# Refining a Nanobody against an HPt Domain-Containing Protein, Step by Step

The target was the HPt domain-containing protein: MQHRPTPSEPLWAAACGEHLDPEVIASLVDLGGEDEPDLIVELIDLFFEDADVRILDLENAFKAHDWDQVVRVAHTLKGASGTIGAIRLSEACKAVEMEARDGGLTSESLDRAIESHLSAQFSLVCLRAQLTGLDGGHQQRTA

The starting nanobody, numbered sequentially along the chain: QVQLQESGGGLVQPGGSLRLSCAASGTSSNLLLAGWYRQAPGKERELVASIILGVRTRYAESVEGRFTISRDNVKNTLYLQMNSLKPEDTAMYYCRDRLTRSWGQGTQVTVSS

Modelled complex:
């Protein structure tokens, strides 16, 4: 289900889809304003770097049955993803965090977080391209 | 609303050190897009140090190499370690959460012999 922008919405709103909250993205663009027009792009790039590391840490902690580490990493990724508006990923991380605390984390919940991360990544690449005018250059992030 | 509480200010001699703390309470503030600002008497409030997504840090030129911003995710607390303090660092220091657009009440730092 793709979000179709209304006539009054910025063109980038369609890139949000169901994985990015357009109100959060709009707020971040507004925070940059004229003084820091690249703030949102910087946030996206930093999120890519941080999230990739955290997903790997999450997988490794799960394999090691290190549930305390799973809780810590999921909590951090939940916060970072929420800040950037990656709402599906944030929700998936919240589920992983809670299930790890309860001692019932399944590989299914971990897989949903990994899938949500990939989907958020794709949407953020498209959003970044719209914000900078690049021709669909996803997968060319600097990490 | 977000409540930010700074602490750790005080009177210190030139060359001394202080560590400021900013604790967030009363909201879901995570201080991932946050910073320290300062305002000396008669001057405009200026950015001292900022942190972005808990990973990227930036500093005003006048404090680079002397001040360090950091964040404790577990305590939801932002820190400013200030070393090699100079009289020109005398100011009221404020914590800001840029995401919630919130300010703390400030903590006074006075560098004087």
């Amino acid at each position: 289900m793709q979000h179709r922008p209304t006539p009054s919405e910025p063109l980038w709103a369609a890139a949000c889809g169901e994985h990015l909250d357009p109100e959060v993205i709009a707020s971040l663009v507004d925070l940059g304003g004229e003084d820091e027009p690249d703030l949102i792009v910087e946030l996206i790039d930093l999120f890519f770097e941080d999230a990739d590391v955290r997903i790997l840490d999450l997988e490794n902690a799960f394999k090691a049955h290190d549930w305390d580490q799973v809780v810590r990493v999921a909590h951090t990724l939940k916060g970072a993803s929420g800040t950037i508006g990656a709402i599906r990923l944030s929700e998936a991380c919240k589920a992983v965090e809670m299930e790890a605390r309860d001692g019932g984390l399944t590989s299914e919940s971990l897989d949903r977080a990994i899938e949500s991360h990939l989907s958020a990544q794709f949407s953020l690449v498209c959003l970044r391209a719209q914000l900078t005018g690049l021709d669909g250059g996803h997968q060319q992030r600097t990490a | 609303q977000v409540q930010l509480q700074e602490s750790g200010g005080g009177l210190v001699q030139p060359g001394g050190s202080l560590r400021l703390s900013c604790a967030a309470s009363g909201t879901s503030s995570n201080l991932l897009l946050a910073g320290w600002y300062r305002q000396a008497p008669g001057k405009e409030r200026e950015l001292v140090a900022s942190i972005i997504l808990g990973v990227r840090t930036r500093y005003a030129e006048s404090v680079e190499g002397r001040f360090t911003i950091s964040r404790d995710n577990v305590k939801n607390t932002l820190y400013l370690q200030m070393n090699s303090l100079k009289p020109e660092d005398t100011a009221m220091y404020y914590c800001r959460d840029r995401l919630t657009r919130s300010w703390g009440q400030g903590t006074q730092v006075t560098v004087s012999s």

Every structure and every effect described here was computed by a structure prediction model, and none has been confirmed by experiment.

## Step 1: I52F + R98F

What I52F + R98F did to predicted binding, measured against the starting design as baseline, was leave it about as it was. Ile52, in CDR2, had rested against the target's Leu43 and Leu46; Phe52 reached Leu39 and Leu43 instead. In CDR3, Arg98 gave up a salt bridge with the target's Glu36, and Phe98 settled against Leu31. New greasy contact may have offset the lost charge pair, though the two effects cannot be separated. The baseline stayed the starting design.

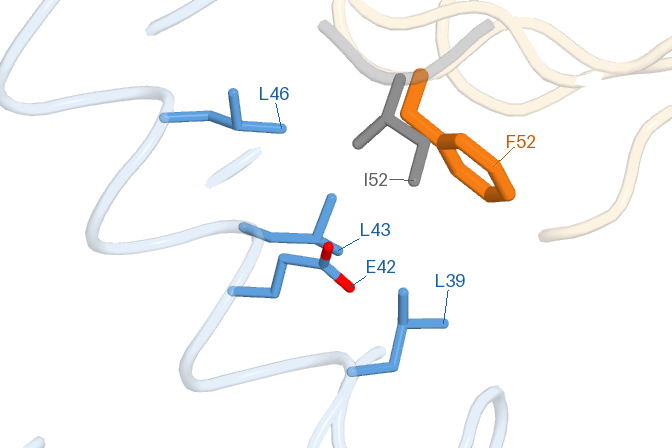
I52F beside target residues Leu39, Glu42, Leu43 and Leu46, with the old side chain in gray, the new one in orange and the target in blue. Each close-up shows one of several predicted models, with close polar atoms joined by dashes; some don't hold up in repeat predictions, and the text doesn't count them.

## Step 2: I52L

The predicted outcome of I52L for engagement of the target was an improvement. Ile52 had touched the target's Leu43 and Leu46. Leu52 kept both and added Leu39 and Glu42. The two side chains are equally greasy and equal in size, so the gain probably came from leucine's different branching, which let it meet more of the surface. I52L was carried forward as the new baseline.

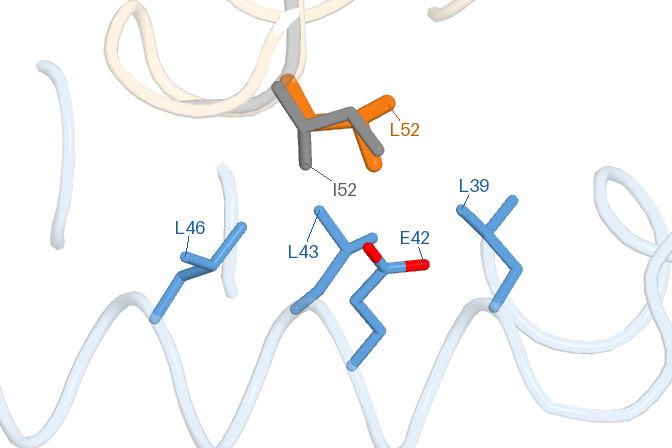
I52L beside target residues Leu39, Glu42, Leu43 and Leu46.

## Step 3: L33R

Following L33R, predicted binding to the target was sharply reduced. Leu33, in CDR1, had nestled against the target's Leu43 and Thr83. With arginine there, the model could no longer place the side chain reliably. A likely reason is that a long, charged group was a poor match for a spot that had held a greasy one. The baseline kept Leu33.

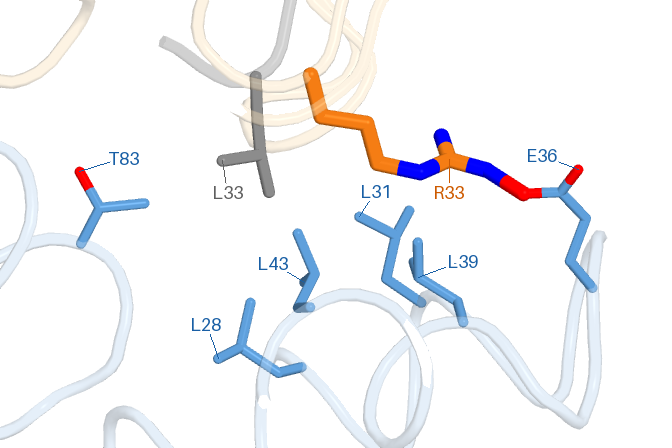
L33R in the region of target residues Leu28, Leu31, Glu36, Leu39, Leu43 and Thr83.

## Step 4: L33V + L53Y

Introducing L33V + L53Y gave a steep decline in predicted binding. Leu33 had lain against the target's Leu43 and Thr83, while Leu53, in CDR2, had covered Leu43, Leu46, Phe47 and Thr83. Neither replacement was positioned with confidence. Valine is smaller than leucine and tyrosine is bulkier and more polar, so either could have upset the fit, and this pair does not show which did. The baseline was unchanged.

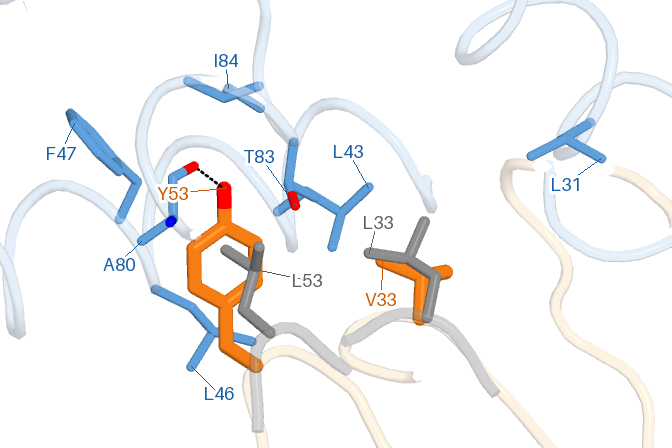
L33V and L53Y near target residues Leu31, Leu43, Leu46, Phe47, Ala80, Thr83 and Ile84.

## Step 5: L32T + R58K

The L32T + R58K pair boosted predicted affinity for the target. In CDR1, Leu32 had sat against the target's Gly79; Thr32 formed a hydrogen bond with Thr83 instead. In CDR2, Arg58 had made a salt bridge with Glu42, and Lys58, also positively charged, preserved it. The new hydrogen bond is the clearest change in contacts, but the pair was never split, so its share is uncertain. Both substitutions joined the baseline.

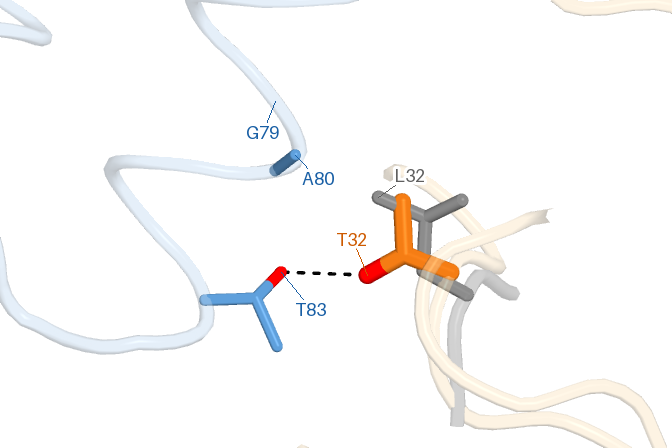
L32T beside target residues Gly79, Ala80 and Thr83.

## Step 6: L33M + L53P + R101K

What L33M + L53P + R101K did to predicted binding was weaken it severely. In the baseline, Leu33 touched the target's Leu31 and Leu43, Leu53 covered Leu43, Leu46, Phe47, Ala80 and Thr83, and Arg101, in CDR3, held a salt bridge with Asp30. None of the three new side chains was placed dependably. Proline is small and rigid, which may have cost the broad contact made by Leu53, but the blame cannot be assigned. The baseline was unchanged.

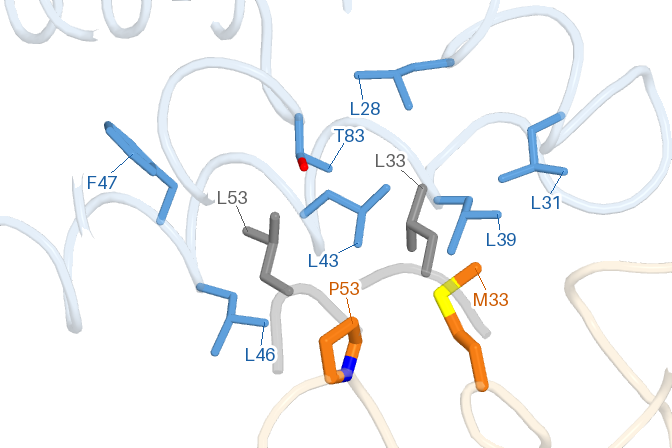
L33M and L53P near target residues Leu28, Leu31, Leu39, Leu43, Leu46, Phe47 and Thr83.

## Step 7: L33Q + L52Y + L53F

The predicted outcome of L33Q + L52Y + L53F for engagement of the target was a heavy loss. Leu33 had touched the target's Leu31 and Leu43; Leu52 had touched Leu39, Glu42 and Leu46; Leu53 had spanned Leu43, Leu46, Phe47, Ala80 and Thr83. All three replacements lost a trustworthy position. The set put a polar side chain and two bulky aromatic ones where three leucines had fitted together, a plausible but unproven cause. The baseline kept its leucines.

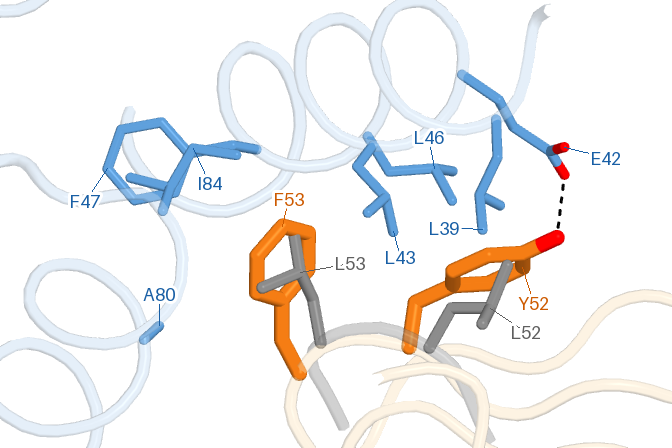
L52Y and L53F near target residues Leu39, Glu42, Leu43, Leu46, Phe47, Ala80 and Ile84.

## Step 8: R98F

Following R98F, predicted binding to the target was greatly reduced. Arg98 had paired with the target's Glu36; Phe98 lay against Leu31 instead. Nearby, Leu52 gained Leu43 but lost Leu39 and Glu42. The missing charge pair probably mattered. Yet the same substitution had come out even alongside I52F in the starting design, so its cost seems to depend on its surroundings. Arg98 stayed in the baseline.

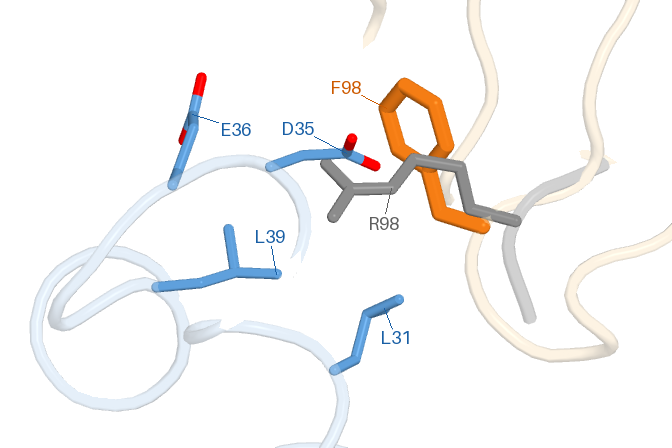
R98F beside target residues Leu31, Asp35, Glu36 and Leu39.

## Step 9: R101L

Introducing R101L gave a large decline in predicted binding. Arg101 had formed a salt bridge with the target's Asp30, whereas Leu101 only grazed Leu31. Arg56 picked up a salt bridge with Glu49 elsewhere, which evidently did not compensate. The simplest inference is that an uncharged side chain could not answer the negative charge of Asp30. Arg101 was retained.

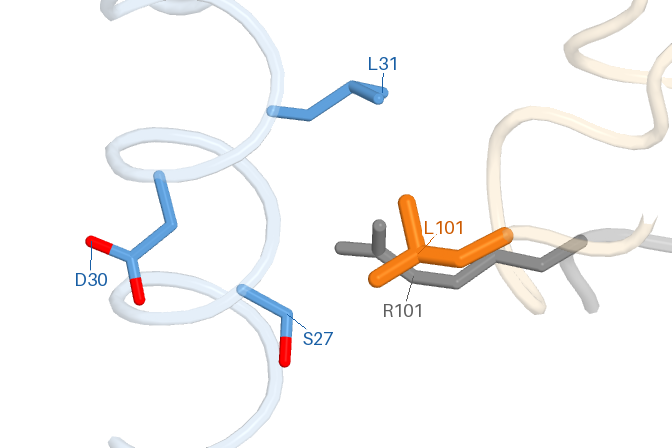
R101L beside target residues Ser27, Asp30 and Leu31.

## Step 10: L33F + V55A

The L33F + V55A pair badly compromised predicted affinity for the target. Leu33 had rested on the target's Leu31 and Leu43, while Val55, in CDR2, had made only slight contact with Asp50. Neither new side chain was located with confidence. Phenylalanine is larger than leucine and may not have fitted, but the smaller alanine changed at the same time. The baseline was unchanged.

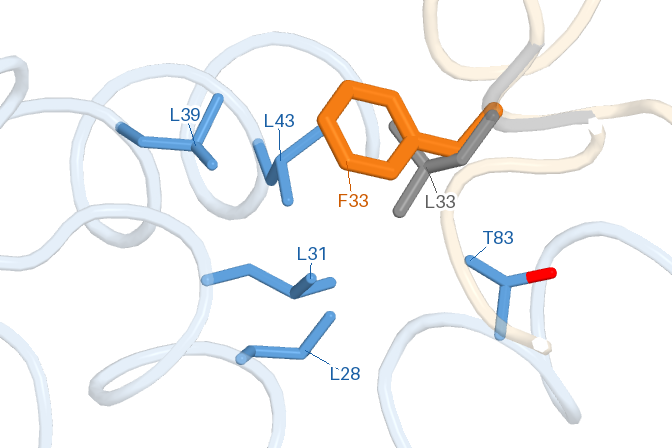
L33F, laid onto the earlier design's pose, near target residues Leu28, Leu31, Leu39, Leu43 and Thr83.

## Step 11: S28I + T32L + T57L

What S28I + T32L + T57L did to predicted binding was weaken it. Thr32 had a hydrogen bond with the target's Thr83; Leu32 traded it for contact with Gly79 and Ala80. Ser28 in CDR1 and Thr57 in CDR2 had no lasting contact with the target, and neither did their greasy replacements. Val55 gained contact with Leu46. These contacts do not settle which substitution did the harm. The baseline was unchanged.

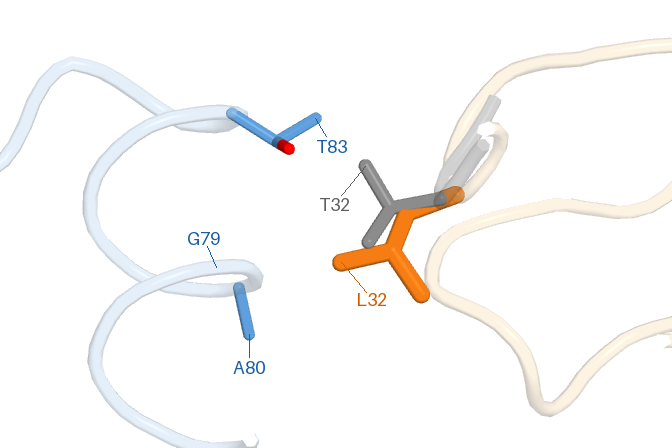
T32L beside target residues Gly79, Ala80 and Thr83.

## Step 12: L53M + L99S

The predicted outcome of L53M + L99S for engagement of the target was essentially no change. Met53, greasy like leucine, kept all five contacts: Leu43, Leu46, Phe47, Ala80 and Thr83. In CDR3, Leu99 had leaned on Thr83, while Ser99 only brushed Ser27. Leu52 gained Leu43, and Arg101 gained a hydrogen bond and closer contact with Ser27, which may have balanced the loss. The baseline was kept.

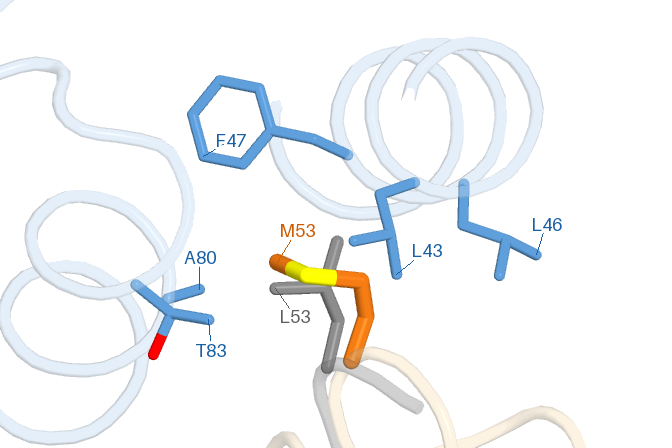
L53M beside target residues Leu43, Leu46, Phe47, Ala80 and Thr83.

## Step 13: R56Y

Following R56Y, predicted binding to the target was reduced. Arg56, in CDR2, had joined a salt bridge with the target's Glu42 to contact with Leu46. Tyr56 still met Leu46, touched Asp50, and made hydrogen bonds to Asp50 and the backbone of Leu46. Meanwhile Leu52 exchanged Leu39 and Glu42 for Leu43, and the framework's Asn73 lost its hydrogen bond to Thr76. Together, those losses probably outweighed the new hydrogen bonds. Arg56 stayed.

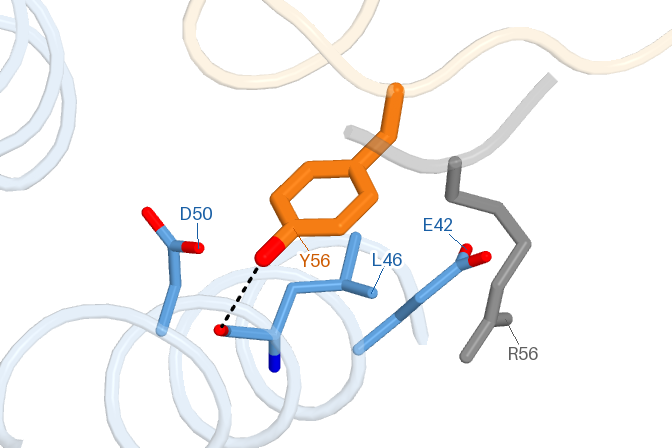
R56Y beside target residues Glu42, Leu46 and Asp50.

## Step 14: L52I + R56P

Introducing L52I + R56P gave no real shift in predicted binding. Leu52 had met the target's Leu39, Glu42 and Leu46; Ile52 met Glu42, Leu43 and Leu46. Pro56 lost Arg56's contacts altogether. Val55 gained Leu46, but Leu33 lost Leu43 and Lys58 lost its salt bridge with Glu42. On contacts alone a decline would have seemed likelier, so they do not explain the tie. The baseline was kept.

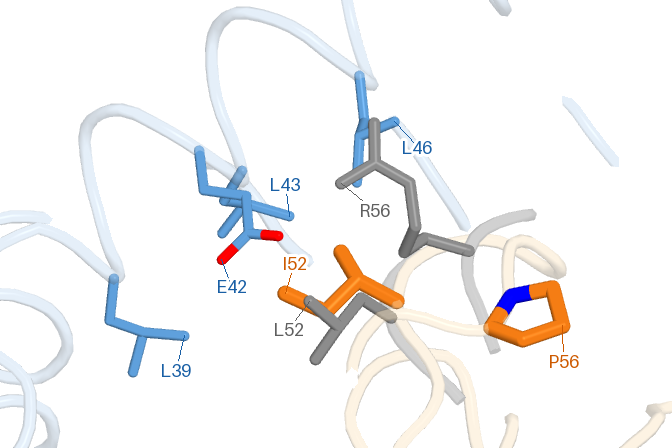
L52I and R56P beside target residues Leu39, Glu42, Leu43 and Leu46.

## Step 15: T32D + L33F + K58R

The T32D + L33F + K58R set severely compromised predicted affinity for the target. Thr32 had a hydrogen bond with the target's Thr83, Leu33 touched Leu31 and Leu43, and Lys58 had a salt bridge with Glu42. All three replacements lost a dependable position. Arginine had made that same salt bridge in the starting design, so suspicion falls more naturally on Asp32 or Phe33, without proof. The baseline was unchanged.

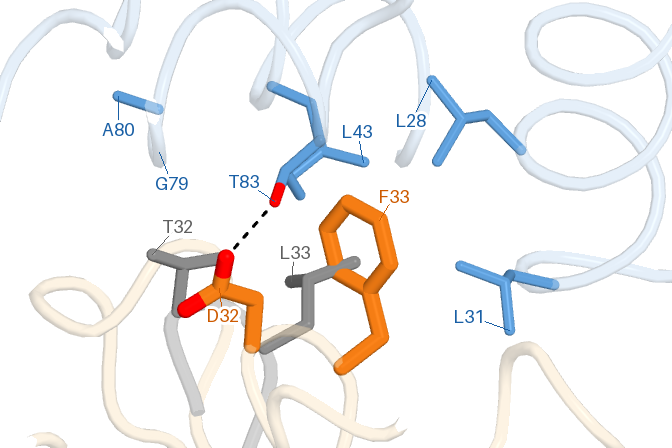
T32D and L33F near target residues Leu28, Leu31, Leu43, Gly79, Ala80 and Thr83.

## Step 16: T32L + V55I + L99R

What T32L + V55I + L99R did to predicted binding was strengthen it. Leu32 exchanged the hydrogen bond with the target's Thr83 for contact with Gly79. Ile55, larger than valine, turned a glancing touch on Asp50 into firmer contact. Arg99 still lay against Thr83, as Leu99 had. Leu52 gained Leu43, while Leu53 lost Ala80. The fuller contacts of residues 55 and 52 may have helped, but no single substitution can be credited. All three were carried forward.

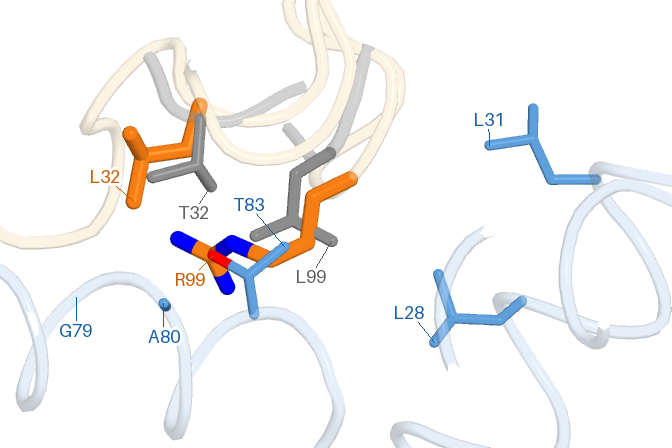
T32L and L99R near target residues Leu28, Leu31, Gly79, Ala80 and Thr83.

## The final design

The last baseline was the best design overall, predicted to bind far better than the start, with moderate confidence in its modelled interface. It differs from the start by I52L, V55I, R58K and L99R; position 32 returned to leucine.

The final nanobody: QVQLQESGGGLVQPGGSLRLSCAASGTSSNLLLAGWYRQAPGKERELVASILLGIRTKYAESVEGRFTISRDNVKNTLYLQMNSLKPEDTAMYYCRDRRTRSWGQGTQVTVSS

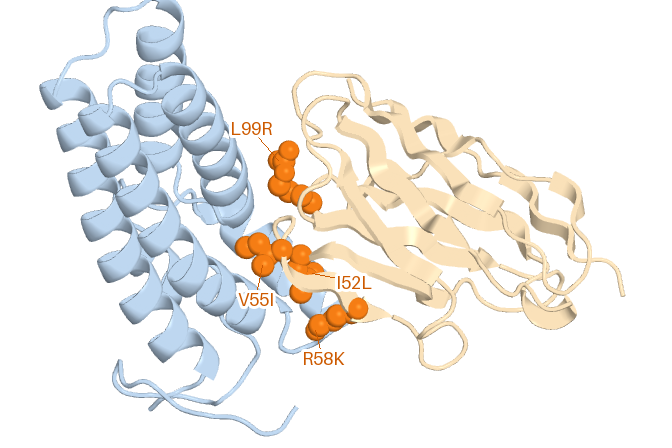
The whole final complex, with the target in pale blue, the nanobody in pale orange and the side chains that differ from the start as orange spheres.

## What this target wants from a binder

The predictions favor a greasy center ringed by positive charge. Binder residues Leu33, Leu52 and Leu53 cover a target patch built around Leu39, Leu43, Leu46 and Phe47. At 52, leucine beat isoleucine in a direct comparison. At 33, arginine alone was very costly, and every set containing valine, methionine, glutamine or phenylalanine there also failed. At 53, methionine appeared tolerable; tyrosine, proline and phenylalanine were tried only alongside changes at 33, so their own effects remain unknown.

Around that center, the target's acidic residues call for basic partners. Arg98 faces Glu36 and Arg101 faces Asp30, and replacing either alone with a greasy side chain was predicted to be very costly in the improved designs. Lysine or arginine at 58 can pair with Glu42. Arg56 does so too and was favored over tyrosine, although proline came out even when combined with L52I.

The edges looked more forgiving. Position 32 accepted leucine or threonine in improved designs, while isoleucine at 55 and arginine at 99 arrived together in one. The predictions advise against polar or charged side chains at 33, against giving up the arginines at 98 and 101, and against expecting much from greasy residues at 28 and 57, which found nothing on the target to hold.